Side-chain swaps in a nanobody against a Rhodobacterales response regulator receiver protein

The target is a response regulator receiver protein from Rhodobacterales.

Target sequence: MTKVLIVDDSPEDTEMLRRFCSELPSCVIETAASGSEGVARFEKWHADCVLLDYHLADNNGLSVLADLKARDPFVPVIVLSGRGSEELAAATMKAGATRYLTKRGLSLDMLRTAIEASIRWMQHAALSQRK

Starting nanobody, numbered sequentially rather than by an antibody scheme: DVQLVESGGGLVQPGGSLRLSCAASGRTSSLKNMGWFRQAPGKEREFIGAIFLSDDWTTYALSEYGRFTISRDNSKNTLYLQMNSLRPEDTAVYYCAAAREIKPILPQYFDYWGQGTLVTVSS

Computed backbone of the complex, before any changes:
């Protein structure tokens, strides 16, 4: 069972992501419409993966990413943006995002692959740190 | 310590295939993962994919899904990148990299780098 937290203040984008995640086997979804709600929700419901919109009304995604990583440095966070740019992709990865995706052209297969790979990468990272 | 040497780059036509090799030598038992990056002119060094040496699990950047395959030959300490359906935008210097610890996917977290091998995709 995979717990996915969606942090996105767009009802349309949240619905799109929810529909994609509902097609994943054994996926349980929670949503948050703001960065602050997202962090609060993560503290109580420890998601296996976070889908984080970069452009949030109450905060930008990098601030939320830092807050999530402070709670769990091994939580996989996939940052999404509507238009995307190479500069934005580089900045989000530098800030500790596990993957970066654009919403334009996003498919179920792309999202499934990103979620699965992000979880597994961070599982390896956590095991590596236990020494 | 650890040395990585890439080979196999060259000129290839669009739609073609190319296999890159990365020979690892030295204290390779300390490595946790190895991977491939590329850098096109004027661009940042871009992650292509990686293999985790504990279980041979491979993962790829989403833009390269399905066209590139990473494998290795443990007896030769060699990492491979098989590239299929090549496009002009794949033109870049390709780098082999290795790390002693698994960290986020950024070039600064890889401890060892090869010299790079140039791949040019042009008709």

All structures and binding effects described here are computed, not measured.

The first candidate is p.Asp55Asn, made in the starting design, which is the reference until something outranks it. Asp55, in the binder's CDR2 loop, forms a salt bridge with target Arg120 and a hydrogen bond to target His124. The swap is predicted to reduce affinity sharply, and the complex can no longer be modelled reliably. Asparagine is similar in size but uncharged, so the charge pairing probably matters.

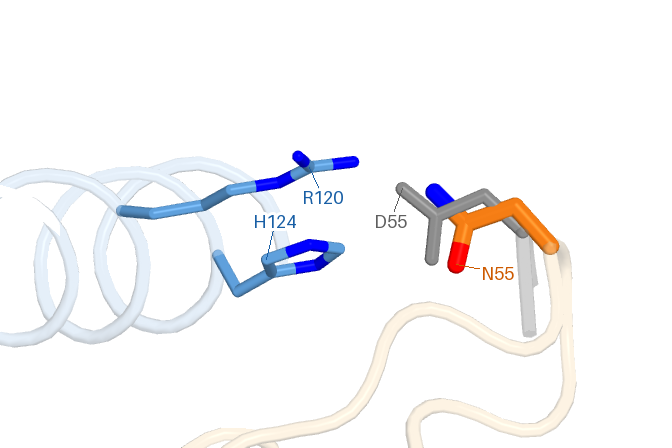
The p.Asp55Asn swap overlaid on the reference pose, with the old side chain gray, the new one orange, and target Arg120 and His124 blue. In every panel, a dashed line is a polar contact in that particular model; the discussion ignores those that don't recur across predictions.

Nearby, p.Trp57Asn replaces a CDR2 ring that lies against target Ala117, Arg120, Trp121 and His124. Applied to the reference, it strongly disfavors predicted binding. No dependable arrangement emerges, plausibly because a small polar amide cannot cover this stretch of helix as a broad ring does.

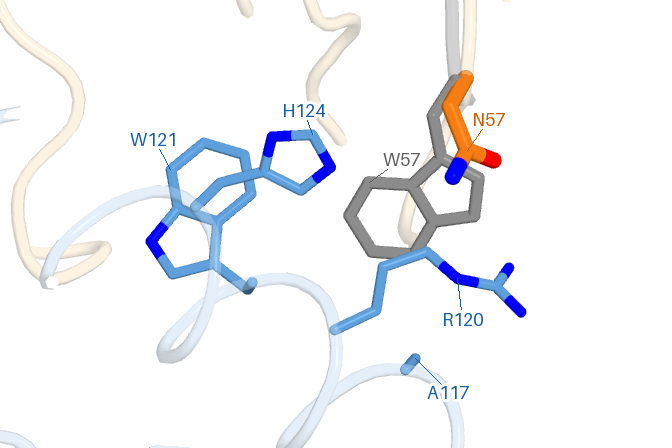
The p.Trp57Asn swap beside target Ala117, Arg120, Trp121 and His124.

Candidate p.Ala50Tyr + p.Phe52Asn + p.Trp57Glu alters Trp57 along with two CDR2 neighbors: Ala50 touches target Trp121, and Phe52 touches Trp121 and His124. It is expected to be a much worse binder, and its placement is uncertain. Crowding at 50 or the loss of either ring could be responsible.

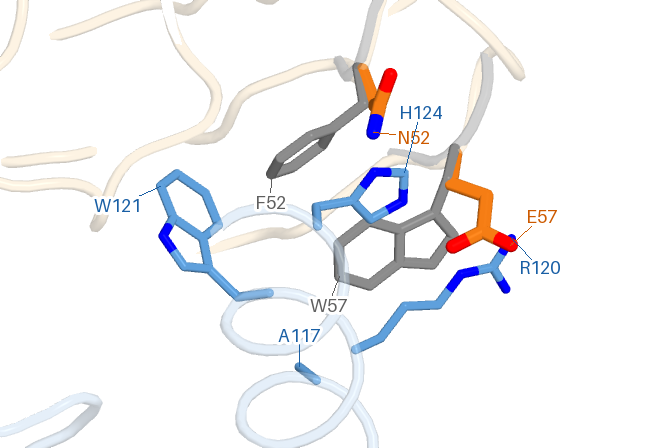
The p.Phe52Asn and p.Trp57Glu swaps overlaid on the reference pose, with target Ala117, Arg120, Trp121 and His124.

In p.Asp55Trp + p.Trp57Glu + p.Thr59Phe, the residues facing target Arg120 change together with CDR2 Thr59, which hydrogen-bonds to target Arg99 and rests on Trp121. Placed in the reference, these swaps shift computed binding very unfavorably. There is no trustworthy structure, but losing both the salt bridge and the tryptophan could suffice, whatever Phe59 does.

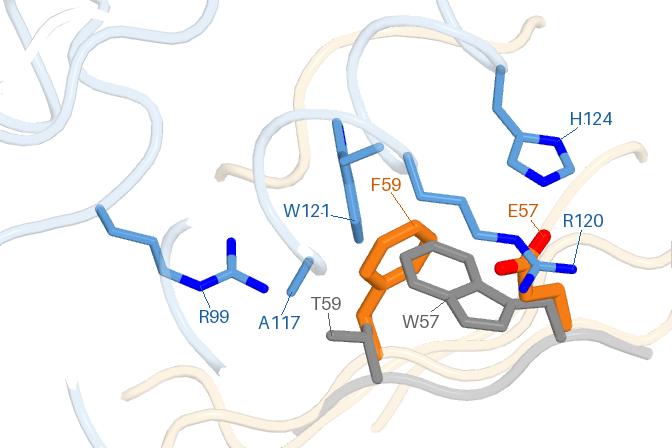
The p.Trp57Glu and p.Thr59Phe swaps overlaid on the reference pose, with target Arg99, Arg120, Trp121 and His124.

Candidate p.Trp57Phe + p.Thr59Tyr + p.Ile105Pro changes CDR2 and CDR3 residues that all touch target Trp121. Following these swaps, the complex shows severely impaired predicted binding and no settled geometry. The cost cannot be divided among the smaller ring, the bulkier residue at 59 and the proline.

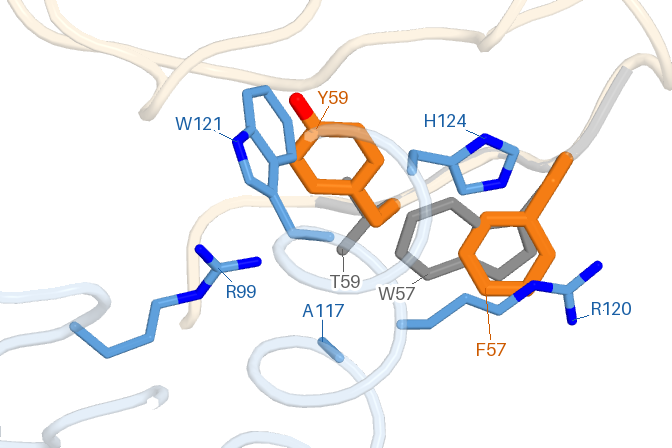
The p.Trp57Phe and p.Thr59Tyr swaps overlaid on the reference pose, with target Arg99, Arg120, Trp121 and His124.

Next is p.Lys32Glu + p.Phe52Tyr + p.Asp55Gly. Lys32, in CDR1, has no consistent partner, while Phe52 and Asp55 both meet target His124. The combination is predicted to reduce affinity greatly, leaving the binding mode unresolved. Removing the charge at 55 is a likely contributor, given the asparagine result.

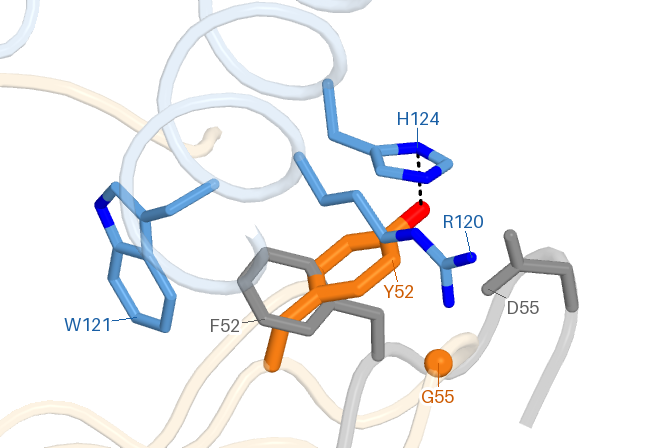
The p.Phe52Tyr and p.Asp55Gly swaps beside target Arg120, Trp121 and His124.

Candidate p.Phe52Leu + p.Ile102Val + p.Leu106Val trims Phe52 and two CDR3 side chains. Ile102 lies against target Trp121, His124 and Ala125, with its backbone hydrogen-bonded to Ser128, and Leu106 contacts target Met93 and Lys94. In the reference, this set heavily disfavors modelled binding and yields no convincing complex. All three positions stay hydrophobic, which suggests that shape matters too.

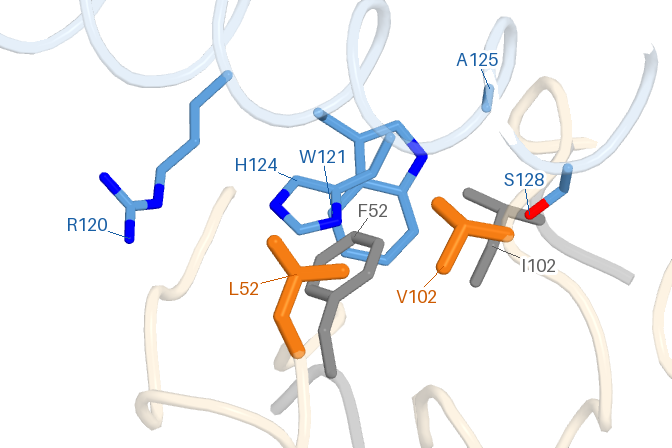
The p.Phe52Leu and p.Ile102Val swaps beside target Trp121, His124, Ala125 and Ser128.

In p.Asp55Tyr + p.Ile102Leu + p.Ile105Met, the partner of target Arg120 changes along with the isoleucines touching target Trp121. The prediction is a far poorer binder with no well-defined position. The lost charge is again a suspect, though the CDR3 swaps may add their own cost.

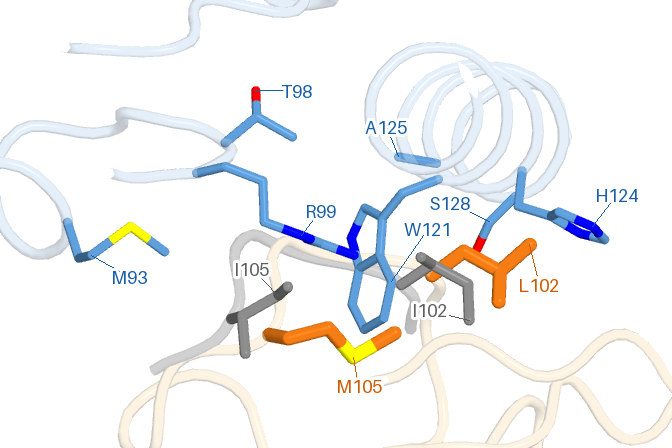
The p.Ile102Leu and p.Ile105Met swaps overlaid on the reference pose, with target Met93, Thr98, Trp121 and His124.

The swap p.Leu106Phe enlarges the side chain facing target Met93 and Lys94. Placed in the reference, it shifts predicted binding steeply downward. The new contacts cannot be assigned, but a rigid ring may need more room than lies between CDR3 and this helix.

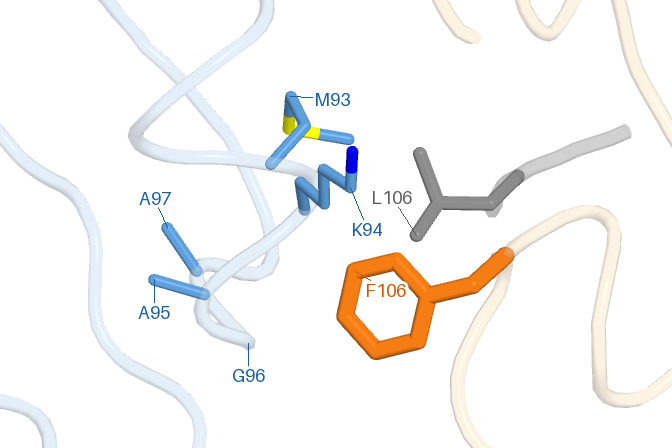
The p.Leu106Phe swap beside target Met93 through Ala97.

Candidate p.Glu101Thr changes a CDR3 residue that only grazes target Ser128 and Gln129. Following the swap, computed binding is badly impaired and the docking becomes uncertain. Such light contacts do not explain the loss; an effect on the loop's shape is one possibility.

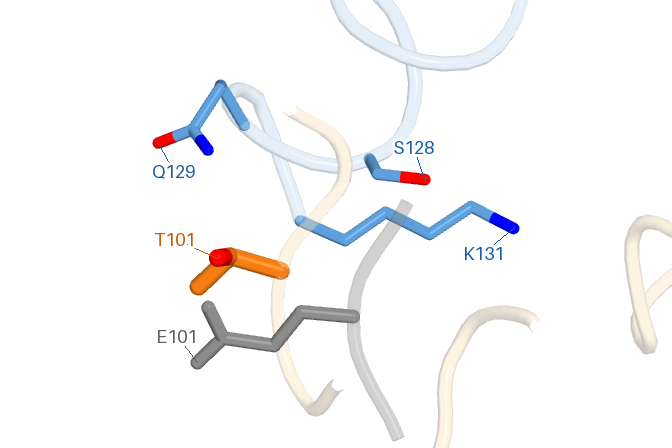
The p.Glu101Thr swap beside target Ser128, Gln129 and Lys131.

On its own, p.Ile102Leu rearranges the side chain lying on target Trp121, His124 and Ala125. It is predicted to reduce affinity drastically, with no reliable structure, so the starting design is still the reference. Leucine has the same atoms but branches farther from the backbone, hinting that the branch point matters here.

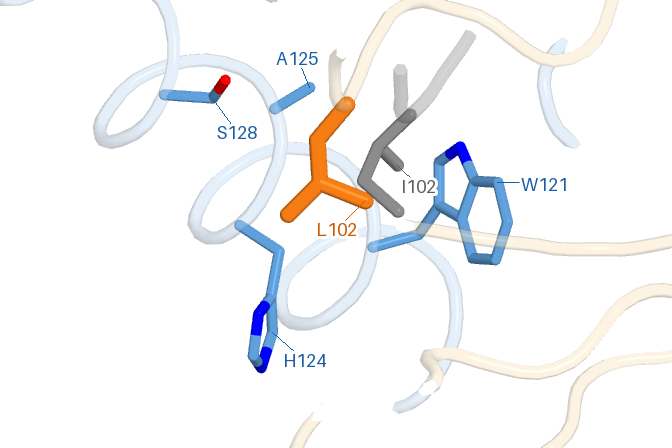
The p.Ile102Leu swap beside target Trp121, His124, Ala125 and Ser128.

The swap p.Leu106Ala shortens the side chain facing target Met93 and Lys94. Applied to the reference, it favors predicted binding and is carried forward. Ala106 only brushes those residues, but its neighbors engage: binder Pro104 meets target Gly96, Ile105 reaches target Met93, and Gln108 hydrogen-bonds to the backbone of target Lys94. A small residue probably lets CDR3 settle closer, which also fits the phenylalanine result.

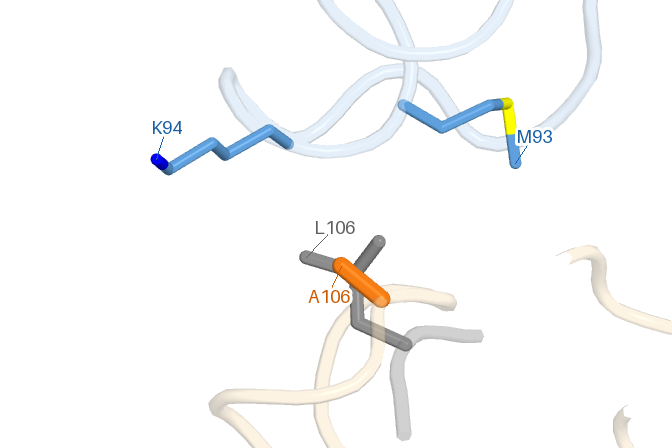
The p.Leu106Ala swap beside target Met93 and Lys94.

Candidate p.Trp57Phe + p.Pro104Gly + p.Ile105Pro builds on Ala106. Beforehand, Trp57 spans the target helix from Ala117 to His124, Pro104 touches target Gly96, and Ile105 touches target Met93 and Trp121. It is expected to be a much better binder and becomes the reference.

Phe57 keeps only target Arg120 and His124, Gly104 skims target Trp121 and Met122, and Pro105 sits against target Met93, Thr98 and Trp121. Binder Lys32 gains a hydrogen bond to the backbone of target Ser128, while binder Lys103 loses its backbone bond to Trp121. Flexible glycine followed by rigid proline may reshape CDR3 to fit, though no swap is isolated. Phe57 and Pro105 fare poorly alongside Tyr59, Pro104 and Leu106, so context appears to count.

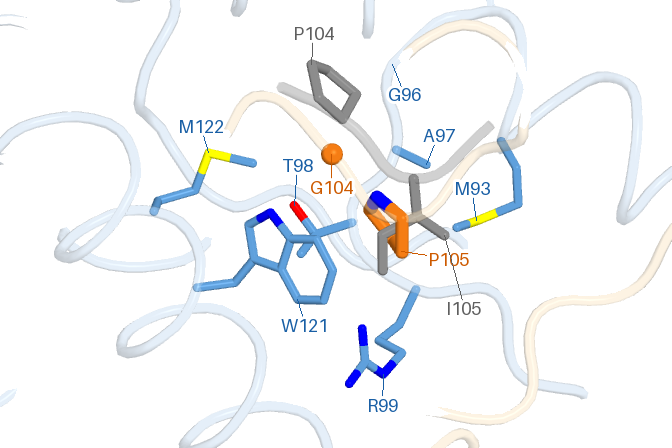
The p.Pro104Gly and p.Ile105Pro swaps beside target Met93, Gly96, Thr98, Trp121 and Met122.

Next, p.Phe57Trp returns tryptophan to the spot where phenylalanine touches target Arg120 and His124. Placed in the reference, it shifts modelled binding favorably and is kept. The larger ring also covers target Ala117 and Trp121, probably burying more surface. The preceding gain therefore seems to come from the CDR3 pair.

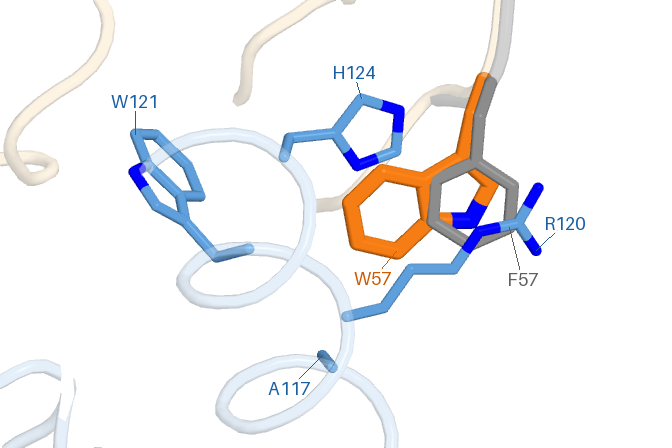
The p.Phe57Trp swap beside target Ala117, Arg120, Trp121 and His124.

Another candidate is p.Phe52Met + p.Ile102Val + p.Gln108Pro. In the reference, Phe52 touches target Trp121 and His124, Ile102 touches target His124 and Ala125, and Gln108 leans on target Lys94 and bonds to its backbone. Following these swaps, predicted binding is greatly impaired, and no credible complex remains. The lost ring, the shorter branch and proline's inability to donate a hydrogen bond could each contribute.

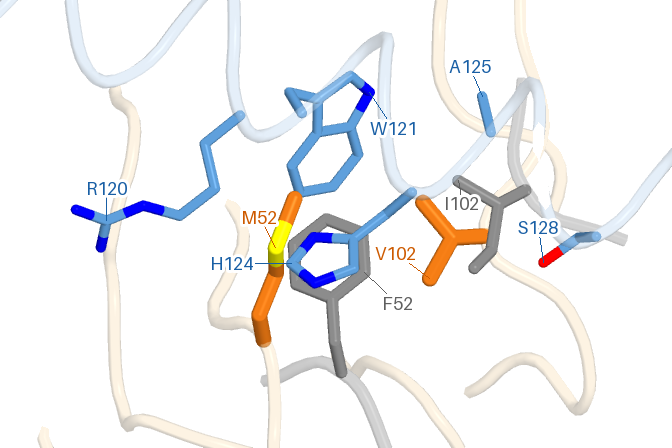
The p.Phe52Met and p.Ile102Val swaps beside target Trp121, His124 and Ala125.

The swap p.Thr59Trp replaces the threonine that bonds to target Arg99 and touches Trp121. It is predicted to reduce affinity and is not kept. Trp59 lies against target Arg99, Ala117 and Trp121, but the hydrogen bond is gone and binder Leu62 loses touch with target Leu101. The extra bulk may nudge the neighboring framework away.

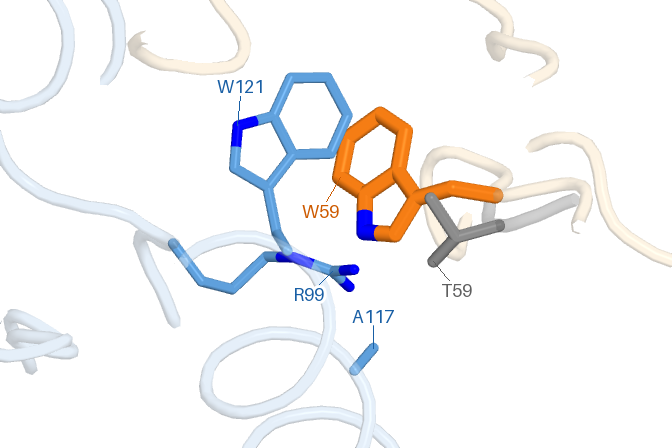
The p.Thr59Trp swap beside target Arg99, Ala117 and Trp121.

Candidate p.Gln108Glu puts a charge on the residue bonded to the backbone of target Lys94. Applied to the reference, it is roughly neutral for computed binding, and Gln108 stays. Glu108 still touches Lys94, but binder Tyr109 now supplies the hydrogen bond, and binder Lys32 loses its bond to target Ser128. The gains and losses may about cancel.

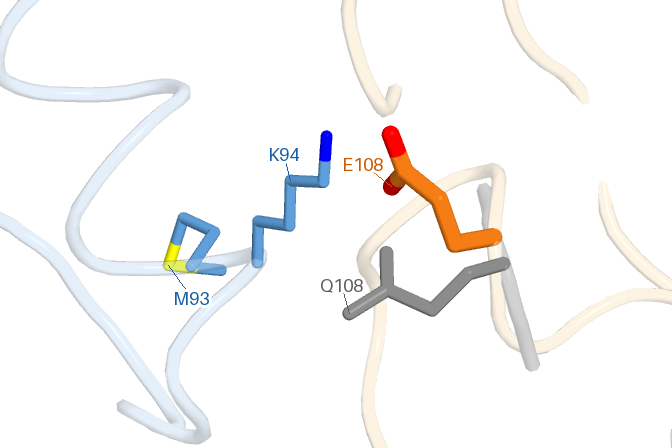
The p.Gln108Glu swap beside target Met93 and Lys94.

The swap p.Ile102Thr introduces a hydroxyl where isoleucine meets target His124 and Ala125. The prediction is a worse binder, so Ile102 stays. Thr102 keeps those contacts and adds target Trp121, but the bond from binder Lys32 to target Ser128 disappears. Threonine shares isoleucine's branch point yet offers less nonpolar surface, which may explain a milder loss than with leucine, although the backgrounds differ.

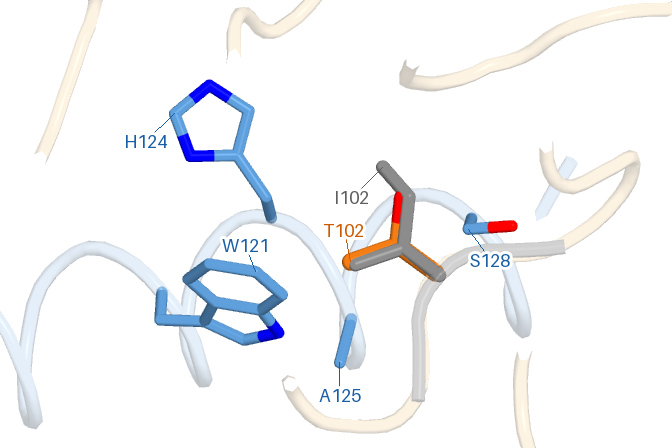
The p.Ile102Thr swap beside target Trp121, His124, Ala125 and Ser128.

The best-ranked design of the series is the start with p.Pro104Gly + p.Ile105Pro + p.Leu106Ala. It is predicted to bind far better than the start, and its interface is modelled with confidence.

Final sequence: DVQLVESGGGLVQPGGSLRLSCAASGRTSSLKNMGWFRQAPGKEREFIGAIFLSDDWTTYALSEYGRFTISRDNSKNTLYLQMNSLRPEDTAVYYCAAAREIKGPAPQYFDYWGQGTLVTVSS

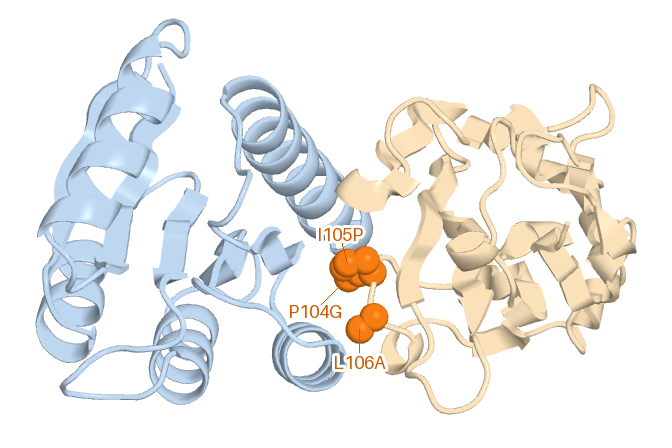
The whole final complex, with the target pale blue, the binder pale orange, and side chains that differ from the start as orange spheres.

The predictions favor a binder that surrounds target Trp121 and His124 with well-fitted, largely nonpolar side chains, here Phe47, Ala50, Phe52, Trp57, Ile102 and Pro105. Single swaps support a broad aromatic ring at 57, preferably tryptophan, and isoleucine at 102. They also support a negative charge at 55 facing target Arg120, and a compact hydrogen-bonding residue at 59 facing target Arg99. The case for Phe52 rests only on its contacts and on combined swaps.

Toward target Met93 and Lys94, the predictions favor a compact CDR3, with Gly104 and Pro105 as a pair and a small residue at 106, while 108 accepts glutamine or glutamate. Framework contacts, including Lys43 with target Glu86 and Leu62 with target Leu101, Met110 and Thr113, extend the interface but are untested. The changes to avoid are added bulk at 59 or 106, loss of the charge at 55 or the ring at 57, and casual replacement of Glu101 or Ile102, where even modest swaps carry a predicted cost.